The target was the bacterial enzyme 4-hydroxy-3-methylbut-2-en-1-yl diphosphate synthase (flavodoxin), and the starting design was an 87-residue minibinder. All structures and binding outcomes described here were computed, and none was measured.

Target sequence: MDKITRRQSTKVMVGNVQIGGNADINVQSMTNTFTKDVKATVYQILQLEEAGCEIIRVAVADDEDANAIKEIKKQIHIPLVADIHFDYRLALKSIENGIDKLRINPGNIGGRDRVKKVVEKAKERNIPIRIGVNAGSIHKDILKKYGGPSSEGMVESALEHVKILEDLDYDQIVISMKGTDIKMTIEAYKSMARKVPYPLHLGITHAGTFFEGSIRSAIGVGSLLAEGIGDTIRISLTDDPLEEVRVAREILKSLNLRNFGINYITCPTCGRTRIRLIDLSKKIQEGLKNVNKPITVAIMGCAVNGPGEARQADIGIAGGKGEALLFKKGQIIGKVKEEDLVKTLLEEIEKLP

Starting binder: DDDDEDFLFDFLDFDEDFEDLREMLREAREYFNSNGFDLKKFAKRFLDNDGDGKTLRQYLIYFYIFYEDGNSDFFFELFLREFRRRR

The two are predicted to dock like this:
Amino acid sequence: MDKITRRQSTKVMVGNVQIGGNADINVQSMTNTFTKDVKATVYQILQLEEAGCEIIRVAVADDEDANAIKEIKKQIHIPLVADIHFDYRLALKSIENGIDKLRINPGNIGGRDRVKKVVEKAKERNIPIRIGVNAGSIHKDILKKYGGPSSEGMVESALEHVKILEDLDYDQIVISMKGTDIKMTIEAYKSMARKVPYPLHLGITHAGTFFEGSIRSAIGVGSLLAEGIGDTIRISLTDDPLEEVRVAREILKSLNLRNFGINYITCPTCGRTRIRLIDLSKKIQEGLKNVNKPITVAIMGCAVNGPGEARQADIGIAGGKGEALLFKKGQIIGKVKEEDLVKTLLEEIEKLP
Amino acid sequence: DDDDEDFLFDFLDFDEDFEDLREMLREAREYFNSNGFDLKKFAKRFLDNDGDGKTLRQYLIYFYIFYEDGNSDFFFELFLREFRRRR
């Protein structure tokens, strides 16, 4: 299968994690706690780490949030990003407290002099800056120029902000241009990808639950990734941030851009498949959902098609009535009762290298 | 309407140079009003209870962050829960 040819981008270090420069595409999420509640914030971040989140963003809305950064960093193991709006002094304080990356919108952080202060402090500490432009917060002059929201307006707004940083001789830049109109957002990212060398942070803004939001994100983020565009991704759902991480990892896995966790091969249709296979597959997948080994697991309930597919996987089952044949590395290793399948799979998966 | 924006801006003790912040307060008010809540009345309740409005300021900044991200409904529900807990 032909590999996706990835866009060349500059190398940006976020703590010890590389963005761009042909690094693996990183999975980001954002907490939905009040950041100053250090216990709640750390608890959520640690759950997100276990699910495979690689960079985490927190809101920093006041001094207490900024002051919490130092204690949060002591207890977590992935880079921390501060999301700063309206008060540039919170960005300065976040840098003092050891933040790994800033997200700012120069349009609401203050005038050029205030942005300059943030950039100079970030430059002293080698703190990368993500310029985040959202379609809903484009400056009125640009909206008027283009007759409303447009991909051209998003790109122009982002370039204006990028120019501010470039004029200050700072190139540790990451760019995002998020919108709710998927086609407009795709067009904006494609255009920006041709105009600047900086890493792109992909995301779609949308108000959807797991099902709808996953599909919208897969279309918007996935289509860009399939064309080699994107260096980090964040999936935004109106639900649990854990689901955001899982969706992000599945998008990357589906495009063969990352090799995460279990790849399932299941028999989706068979006229002779027992109904219990669907329920069993759901139970197995739920029971294995936190396994991070990059293996292929086959779950087959059909004796006609199952043995072939089960032998191709790292481990698998080919089910029959009340029990299944267990395969490992193409060889039958035993029979397992249905009530023991999840437990047995977990045990055998742990033995895999 | 200008009076409401001036009240919220002064009450919340933001830097007076931020026209973009005034615009965001107007958008927040419109969002709250469309959901049946008068933001000015809520602000007065925080003043009556907490005395300085710092809690409301934090909530409005968090509302803006999640609104910009497209997830304001989640924060709106958190805000309602905190509002009810105080009364």
């Amino acid at each position: 299968m032909d590999k996706i040819t990835r866009r060349q981008s500059t190398k940006v270090m976020v703590g010890n994690v590389q963005i761009g420069g042909n690094a693996d595409i990183n999975v980001q999420s954002m907490t939905n706690t009040f950041t100053k509640d250090v216990k709640a914030t750390v608890y959520q971040i640690l759950q997100l780490e276990e699910a495979g989140c690689e960079i985490i963003r927190v809101a920093v809305a006041d001094d207490e949030d900024a002051n919490a950064i130092k204690e949060i960093k002591k207890q977590i193991h992935i880079p921390l990003v501060a999301d700063i709006h309206f008060d540039y002094r919170l960005a300065l304080k976040s840098i003092e407290n050891g933040i790994d990356k800033l997200r700012i919108n120069p349009g609401n952080i203050g005038g050029r002099d205030r942005v300059k202060k943030v950039v100079e402090k970030a430059k002293e500490r080698n703190i990368p800056i993500r310029i985040g432009v959202n379609a809903g917060s484009i400056h009125k002059d640009i909206l008027k120029k283009y007759g409303g929201p447009s991909s051209e307006g998003m790109v122009e707004s982002a370039l204006e902000h990028v120019k501010i940083l470039e004029d200050l001789d700072y190139d540790q830049i990451v760019i995002s241009m998020k919108g709710t109109d998927i086609k407009m957002t795709i067009e904006a990212y494609k255009s920006m990808a041709r105009k600047v060398p900086y890493p792109l942070h992909l995301g779609i803004t949308h108000a959807g639950t797991f099902f709808e939001g996953s599909i919208r994100s897969a279309i918007g983020v996935g289509s860009l990734l399939a064309e080699g565009i994107g260096d980090t991704i964040r999936i935004s759902l109106t639900d649990d941030p854990l689901e955001e991480v899982r969706v992000a990892r599945e998008i990357l896995k589906s495009l063969n851009l990352r090799n995460f966790g279990i790849n399932y091969i299941t028999c989706p249709t068979c006229g002779r498949t027992r109904i219990r296979l669907i329920d069993l597959s759901k139970k197995i997948q739920e029971g294995l959902k936190n396994v991070n080994k990059p293996i292929t697991v086959a779950i087959m309930g059909c004796a006609v098609n199952g043995p072939g597919e089960a032998r191709q996987a790292d481990i698998g089952i080919a089910g029959g009535k009340g029990e299944a044949l267990l395969f490992k590395k193409g060889q039958i290793i035993g029979k397992v009762k249905e009530e023991d399948l999840v437990k047995t799979l977990l045990e055998e998966i742990e033995k895999l290298p | 309407d200008d009076d409401d924006e001036d009240f919220l801006f002064d009450f919340l003790d933001f830097d007076e140079d931020f026209e973009d912040l005034r615009e965001m307060l107007r958008e927040a008010r419109e969002y709250f009003n469309s959901n049946g809540f008068d933001l000015k009345k809520f602000a007065k309740r925080f003043l009556d209870n907490d005395g300085d409005g710092k809690t409301l300021r934090q909530y409005l900044i968090y509302f803006y962050i999640f609104y910009e991200d497209g997830n304001s409904d989640f924060f709106f529900e958190l805000f309602l829960r905190e509002f009810r807990r105080r009364r």

The binder's fourth helix made much of the contact. Its Tyr62 lay against the target's Phe34, Ala59 and Ala61 and hydrogen-bonded to Thr35 and Asp65. From the fifth helix, Phe74 and Phe75 met the target's Asn32 and Phe34, respectively. Elsewhere, the binder's Phe18, Leu21, Met24 and Tyr64 gathered around the target's Phe86. Each variant was compared with the best design so far, the incumbent.

With E23Y+D69Q+F74R, the modelled complex seemed more tightly bound. In the binder's second helix, Tyr23 rested on the target's Gly136, whereas glutamate had only grazed Lys140. Gln69 replaced a salt bridge to the target's Arg234 with a hydrogen bond, and Arg74 kept the contact with the target's Asn32 while adding a hydrogen bond to its backbone. Any of these could have helped, and all three were carried forward.

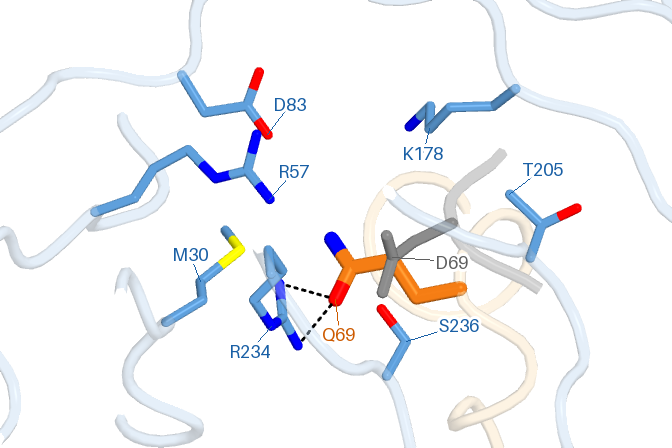
D69Q near the target's Met30, Arg57 and Arg234, with the old side chain gray, the new one orange and target residues blue. Throughout, dashed lines are the polar contacts of just the one model drawn; the text follows the consensus of the predictions, so the two can differ.

With E16K+Y23N, the binder's predicted hold on the target was essentially unchanged. Lys16, in a binder loop, lost glutamate's salt bridge to the target's Arg114, and the shorter Asn23 scarcely reached the target's Gly136. Neither contact appeared essential, although new contacts along the fourth helix may have compensated. The incumbent stayed.

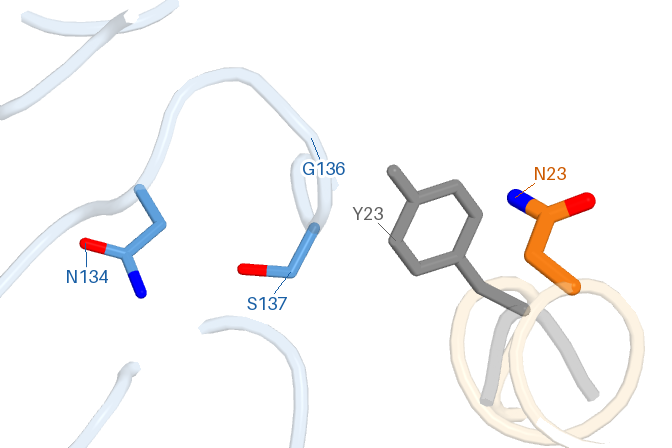
Y23N beside the target's Asn134, Gly136 and Ser137.

Relative to the incumbent, Y23V+L78Y gave a roughly equivalent binder in the prediction. Val23 made no lasting contact, again suggesting that the ring against the target's Gly136 was dispensable. In the fifth helix, Tyr78 lay against the target's Phe34 as leucine had, so the larger side chain found no new partner. Neither mutation was kept.

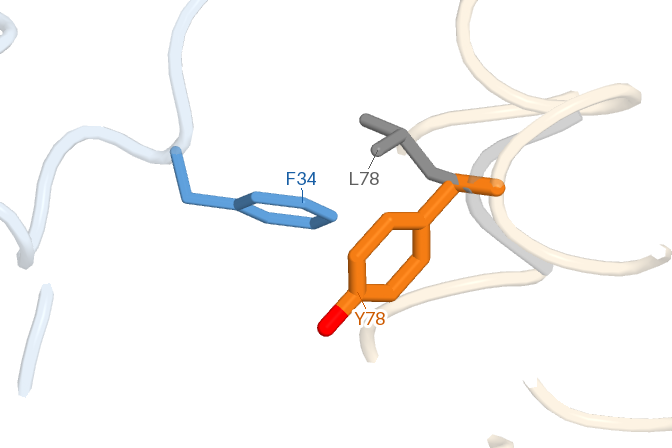
L78Y beside the target's Phe34.

The Y62F+F75Y variant was predicted to bind more loosely and was set aside. Phe62 preserved the ring's contacts but lost the hydrogen bonds to the target's Thr35, Asp65 and Ala59 backbone. Tyr75 still met the target's Phe34 but no longer Asn32. The missing hydroxyl at position 62 was a plausible cause, since it had satisfied polar groups next to a nonpolar surface, but the two mutations were not separated.

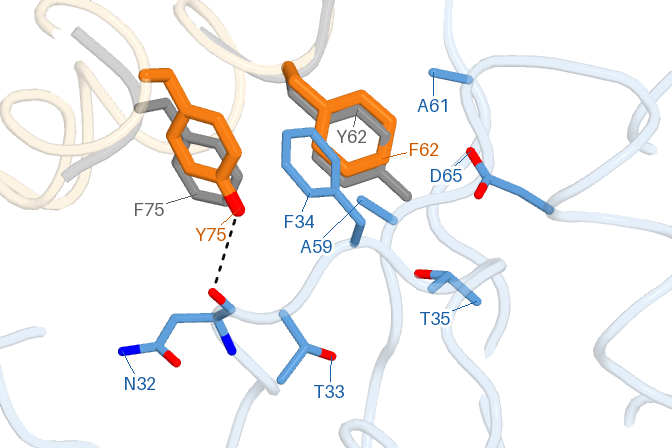
Y62F+F75Y among the target's Asn32, Phe34, Thr35 and Asp65.

With Y62N+F75S, the computed complex seemed far more loosely bound, and the variant was dropped. Asn62 retained only the contact with the target's Phe34 and none of tyrosine's hydrogen bonds, while Ser75 lost steady contact altogether. Small polar side chains probably could neither cover this surface nor reach the hydroxyl's partners, which would explain a larger loss than when both rings remained.

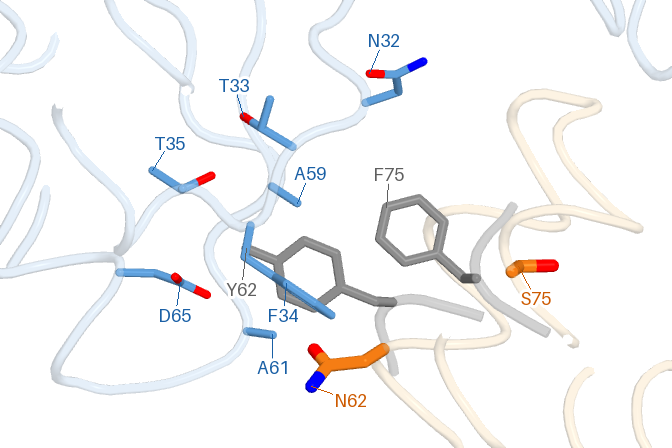
Y62N+F75S near the target's Phe34, Thr35, Ala59 and Asp65.

With Q58I+R74Y, the modelled hold stayed about the same, so the incumbent remained. In the fourth helix, Ile58 still touched the target's Asp62 but gave up glutamine's hydrogen bonds to it and to Lys36. Tyr74 reproduced arginine's contact and backbone hydrogen bond with the target's Asn32. Position 74 thus seemed not to need a positive charge.

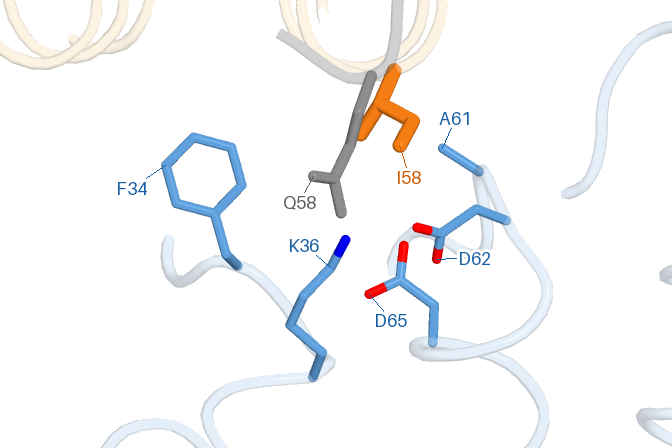
Q58I beside the target's Lys36, Ala61 and Asp62.

Against the incumbent, E19D+D20E made a better predicted binder. In the second helix, Asp19 settled against the target's Lys140 and hydrogen-bonded to its backbone, where glutamate had made only glancing contact. Glu20 kept a hydrogen bond to the target's Asn108, lost those to Asn105 and Ser137, and added contact with Gly136. Since charge was conserved, side-chain reach probably mattered. Both mutations entered the incumbent.

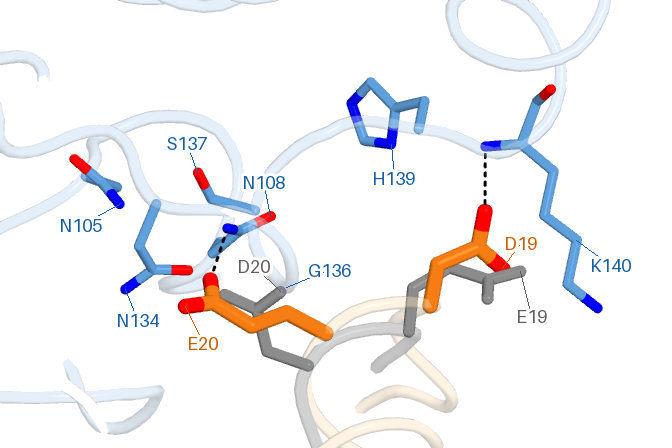
E19D+D20E near the target's Asn108, Gly136, Ser137 and Lys140.

The F18M+F66Y variant was expected to bind less tightly and was not kept. The binder's Phe18 had spread from its loop across the target's Phe86, Asn108, Ile109 and Gly110, but methionine reached only the first two. The binder's Phe14 also lost touch with Phe86. Tyr66 stayed against the target's Asn32 and gained a hydrogen bond to the Thr31 backbone, so losing the broad ring at position 18 seemed the likelier cause.

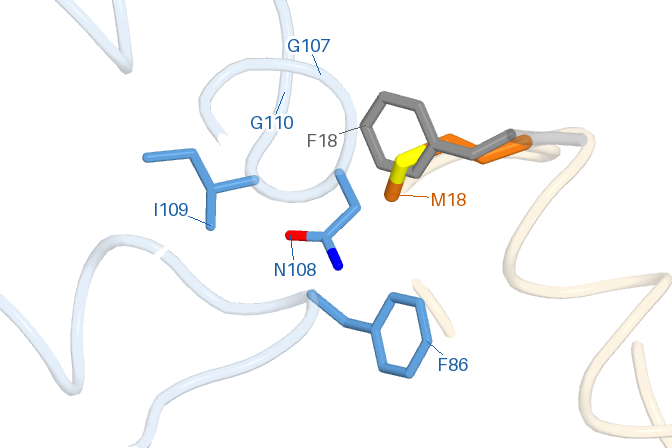
F18M beside the target's Phe86, Asn108, Ile109 and Gly110.

With Y23H+Y62F+R74Q, the predicted complex seemed more loosely bound, and the incumbent stood. His23 traded tyrosine's packing for a backbone hydrogen bond to the target's Gly136, and Gln74 only brushed the target's Asn32. Phe62 again kept its packing but lost the hydrogen bonds to the target's Thr35 and Asp65. Its recurrence in a weaker variant strengthened the case for the hydroxyl, without isolating it.

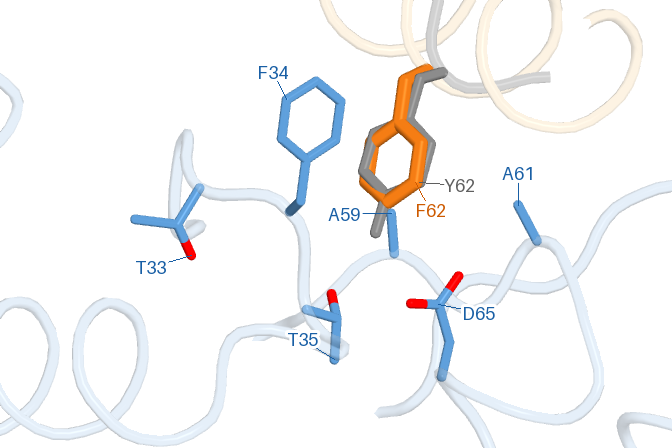
Y62F among the target's Phe34, Thr35, Ala59 and Asp65.

With F66H+D73Q+L78A, the computed hold was much as before. His66 met the target's Met30, whereas phenylalanine had met Asn32. Position 73, in the fifth helix, had no stable contact in either form. Ala78 touched the target's Phe34, while leucine in this incumbent had only skimmed Asn32. These positions appeared tolerant, and the mutations were left behind.

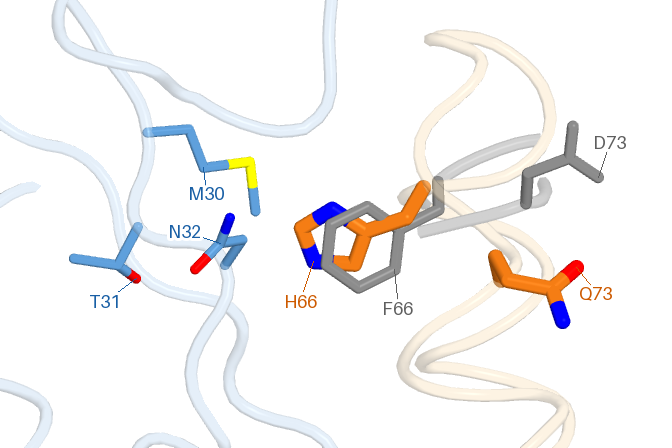
F66H+D73Q, with the target's Met30, Thr31 and Asn32.

Compared with the incumbent, Y67K+E68L yielded a similar predicted binder and was not adopted. Lys67, like tyrosine, only grazed the target's His206. Leu68 leaned on the target's Asn134, surrendering glutamate's hydrogen bonds to Asn134 and His85 and its salt bridge to Arg103. Burying a charge carries a cost in lost hydration, which may have offset the value of those bonds.

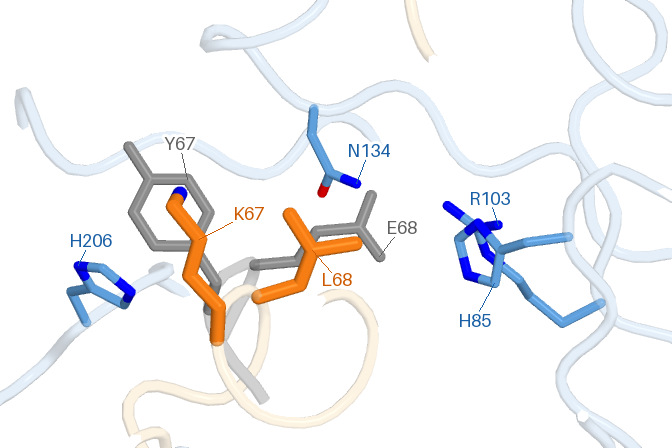
Y67K+E68L near the target's His85, Arg103, Asn134 and His206.

The E16D+Q58A variant was predicted to bind more tightly and became the incumbent. Asp16 formed a salt bridge with the target's Arg114, whereas glutamate in the preceding incumbent had only skirted Gly110 and Gly111. Ala58 gave up the hydrogen bonds to the target's Lys36 and Asp62 but nestled against Ala61 and Asp62. The binder's Tyr62 also lost its bond to the Thr35 side chain, keeping that to the backbone. A closer fit at position 58 may have helped, as may the salt bridge, though losing one at position 16 had earlier carried no evident cost.

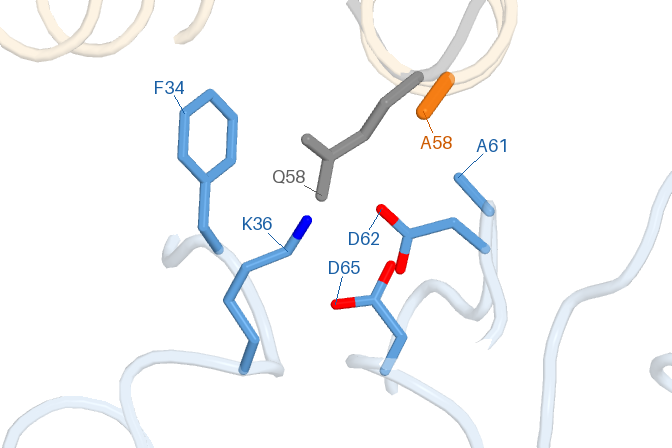
Q58A beside the target's Lys36, Ala61 and Asp62.

With D1G+D4E+D17N, the modelled complex seemed about as tightly bound. None of these positions, two near the binder's amino terminus and one in the loop before the second helix, had a lasting target contact before or after. That distance from the interface fitted the result, and the incumbent was retained.

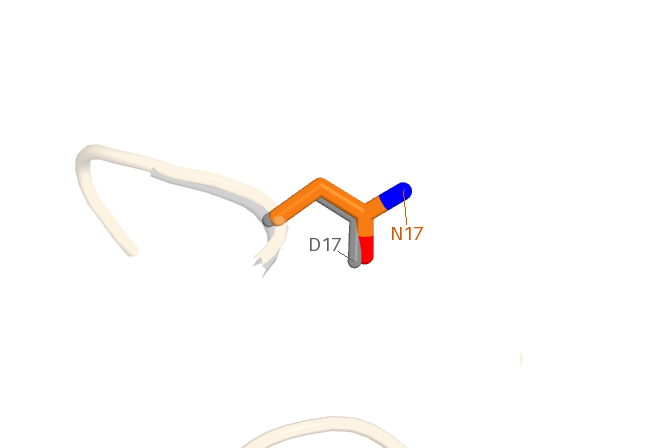
D17N, with no target residue close enough to be drawn.

With L21A+Y31A, the predicted hold loosened greatly, and the variant was discarded. It could not be placed reliably on the target, so its contacts were uncertain. In the second helix, Leu21 had pressed against the target's Phe86, while Tyr31 had made no steady target contact. Truncation may have opened a gap at the interface, undermined the binder's own fold, or both.

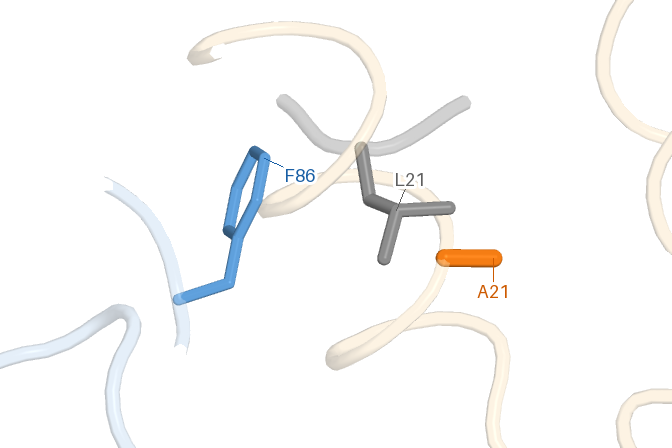
L21A near the target's Phe86, with the variant laid onto the earlier design's pose.

The best design overall carried E16D+E19D+D20E+E23Y+Q58A+D69Q+F74R. It was predicted to bind far better than the starting design, with a confidently modelled interface.

Final binder: DDDDEDFLFDFLDFDDDFDELRYMLREAREYFNSNGFDLKKFAKRFLDNDGDGKTLRAYLIYFYIFYEQGNSDRFFELFLREFRRRR

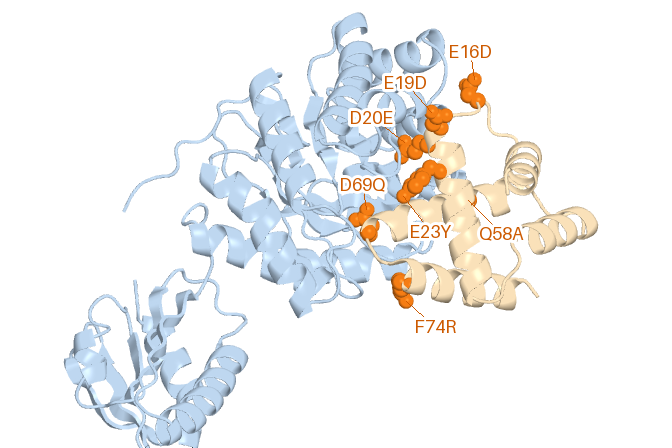
The final complex, with the target pale blue, the binder pale orange and side chains that differ from the start as orange spheres.

Taken together, the predictions favored covering two exposed phenylalanines on the target. Around Phe34, they favored an aromatic ring at binder position 75 and tyrosine at 62, its hydroxyl within reach of the target's Thr35 and Asp65. Around Phe86, they favored the binder's Phe18 and Leu21. Variants that shrank these side chains or removed that hydroxyl all fared worse, although always with accompanying mutations.

At the polar margins, the predictions favored the binder's Asp16 near the target's Arg114, Asp19 near Lys140, Glu20 near Asn108, Gln69 near Arg234, a small Ala58 against Ala61, and arginine or tyrosine at 74 against Asn32. These preferences came from combined mutations, while binder positions 23, 67, 68, 73 and 78 accepted quite different side chains. Individual margin bonds often seemed expendable, and what the predictions most discouraged was replacing the large side chains around the target's Phe34 and Phe86 with small ones.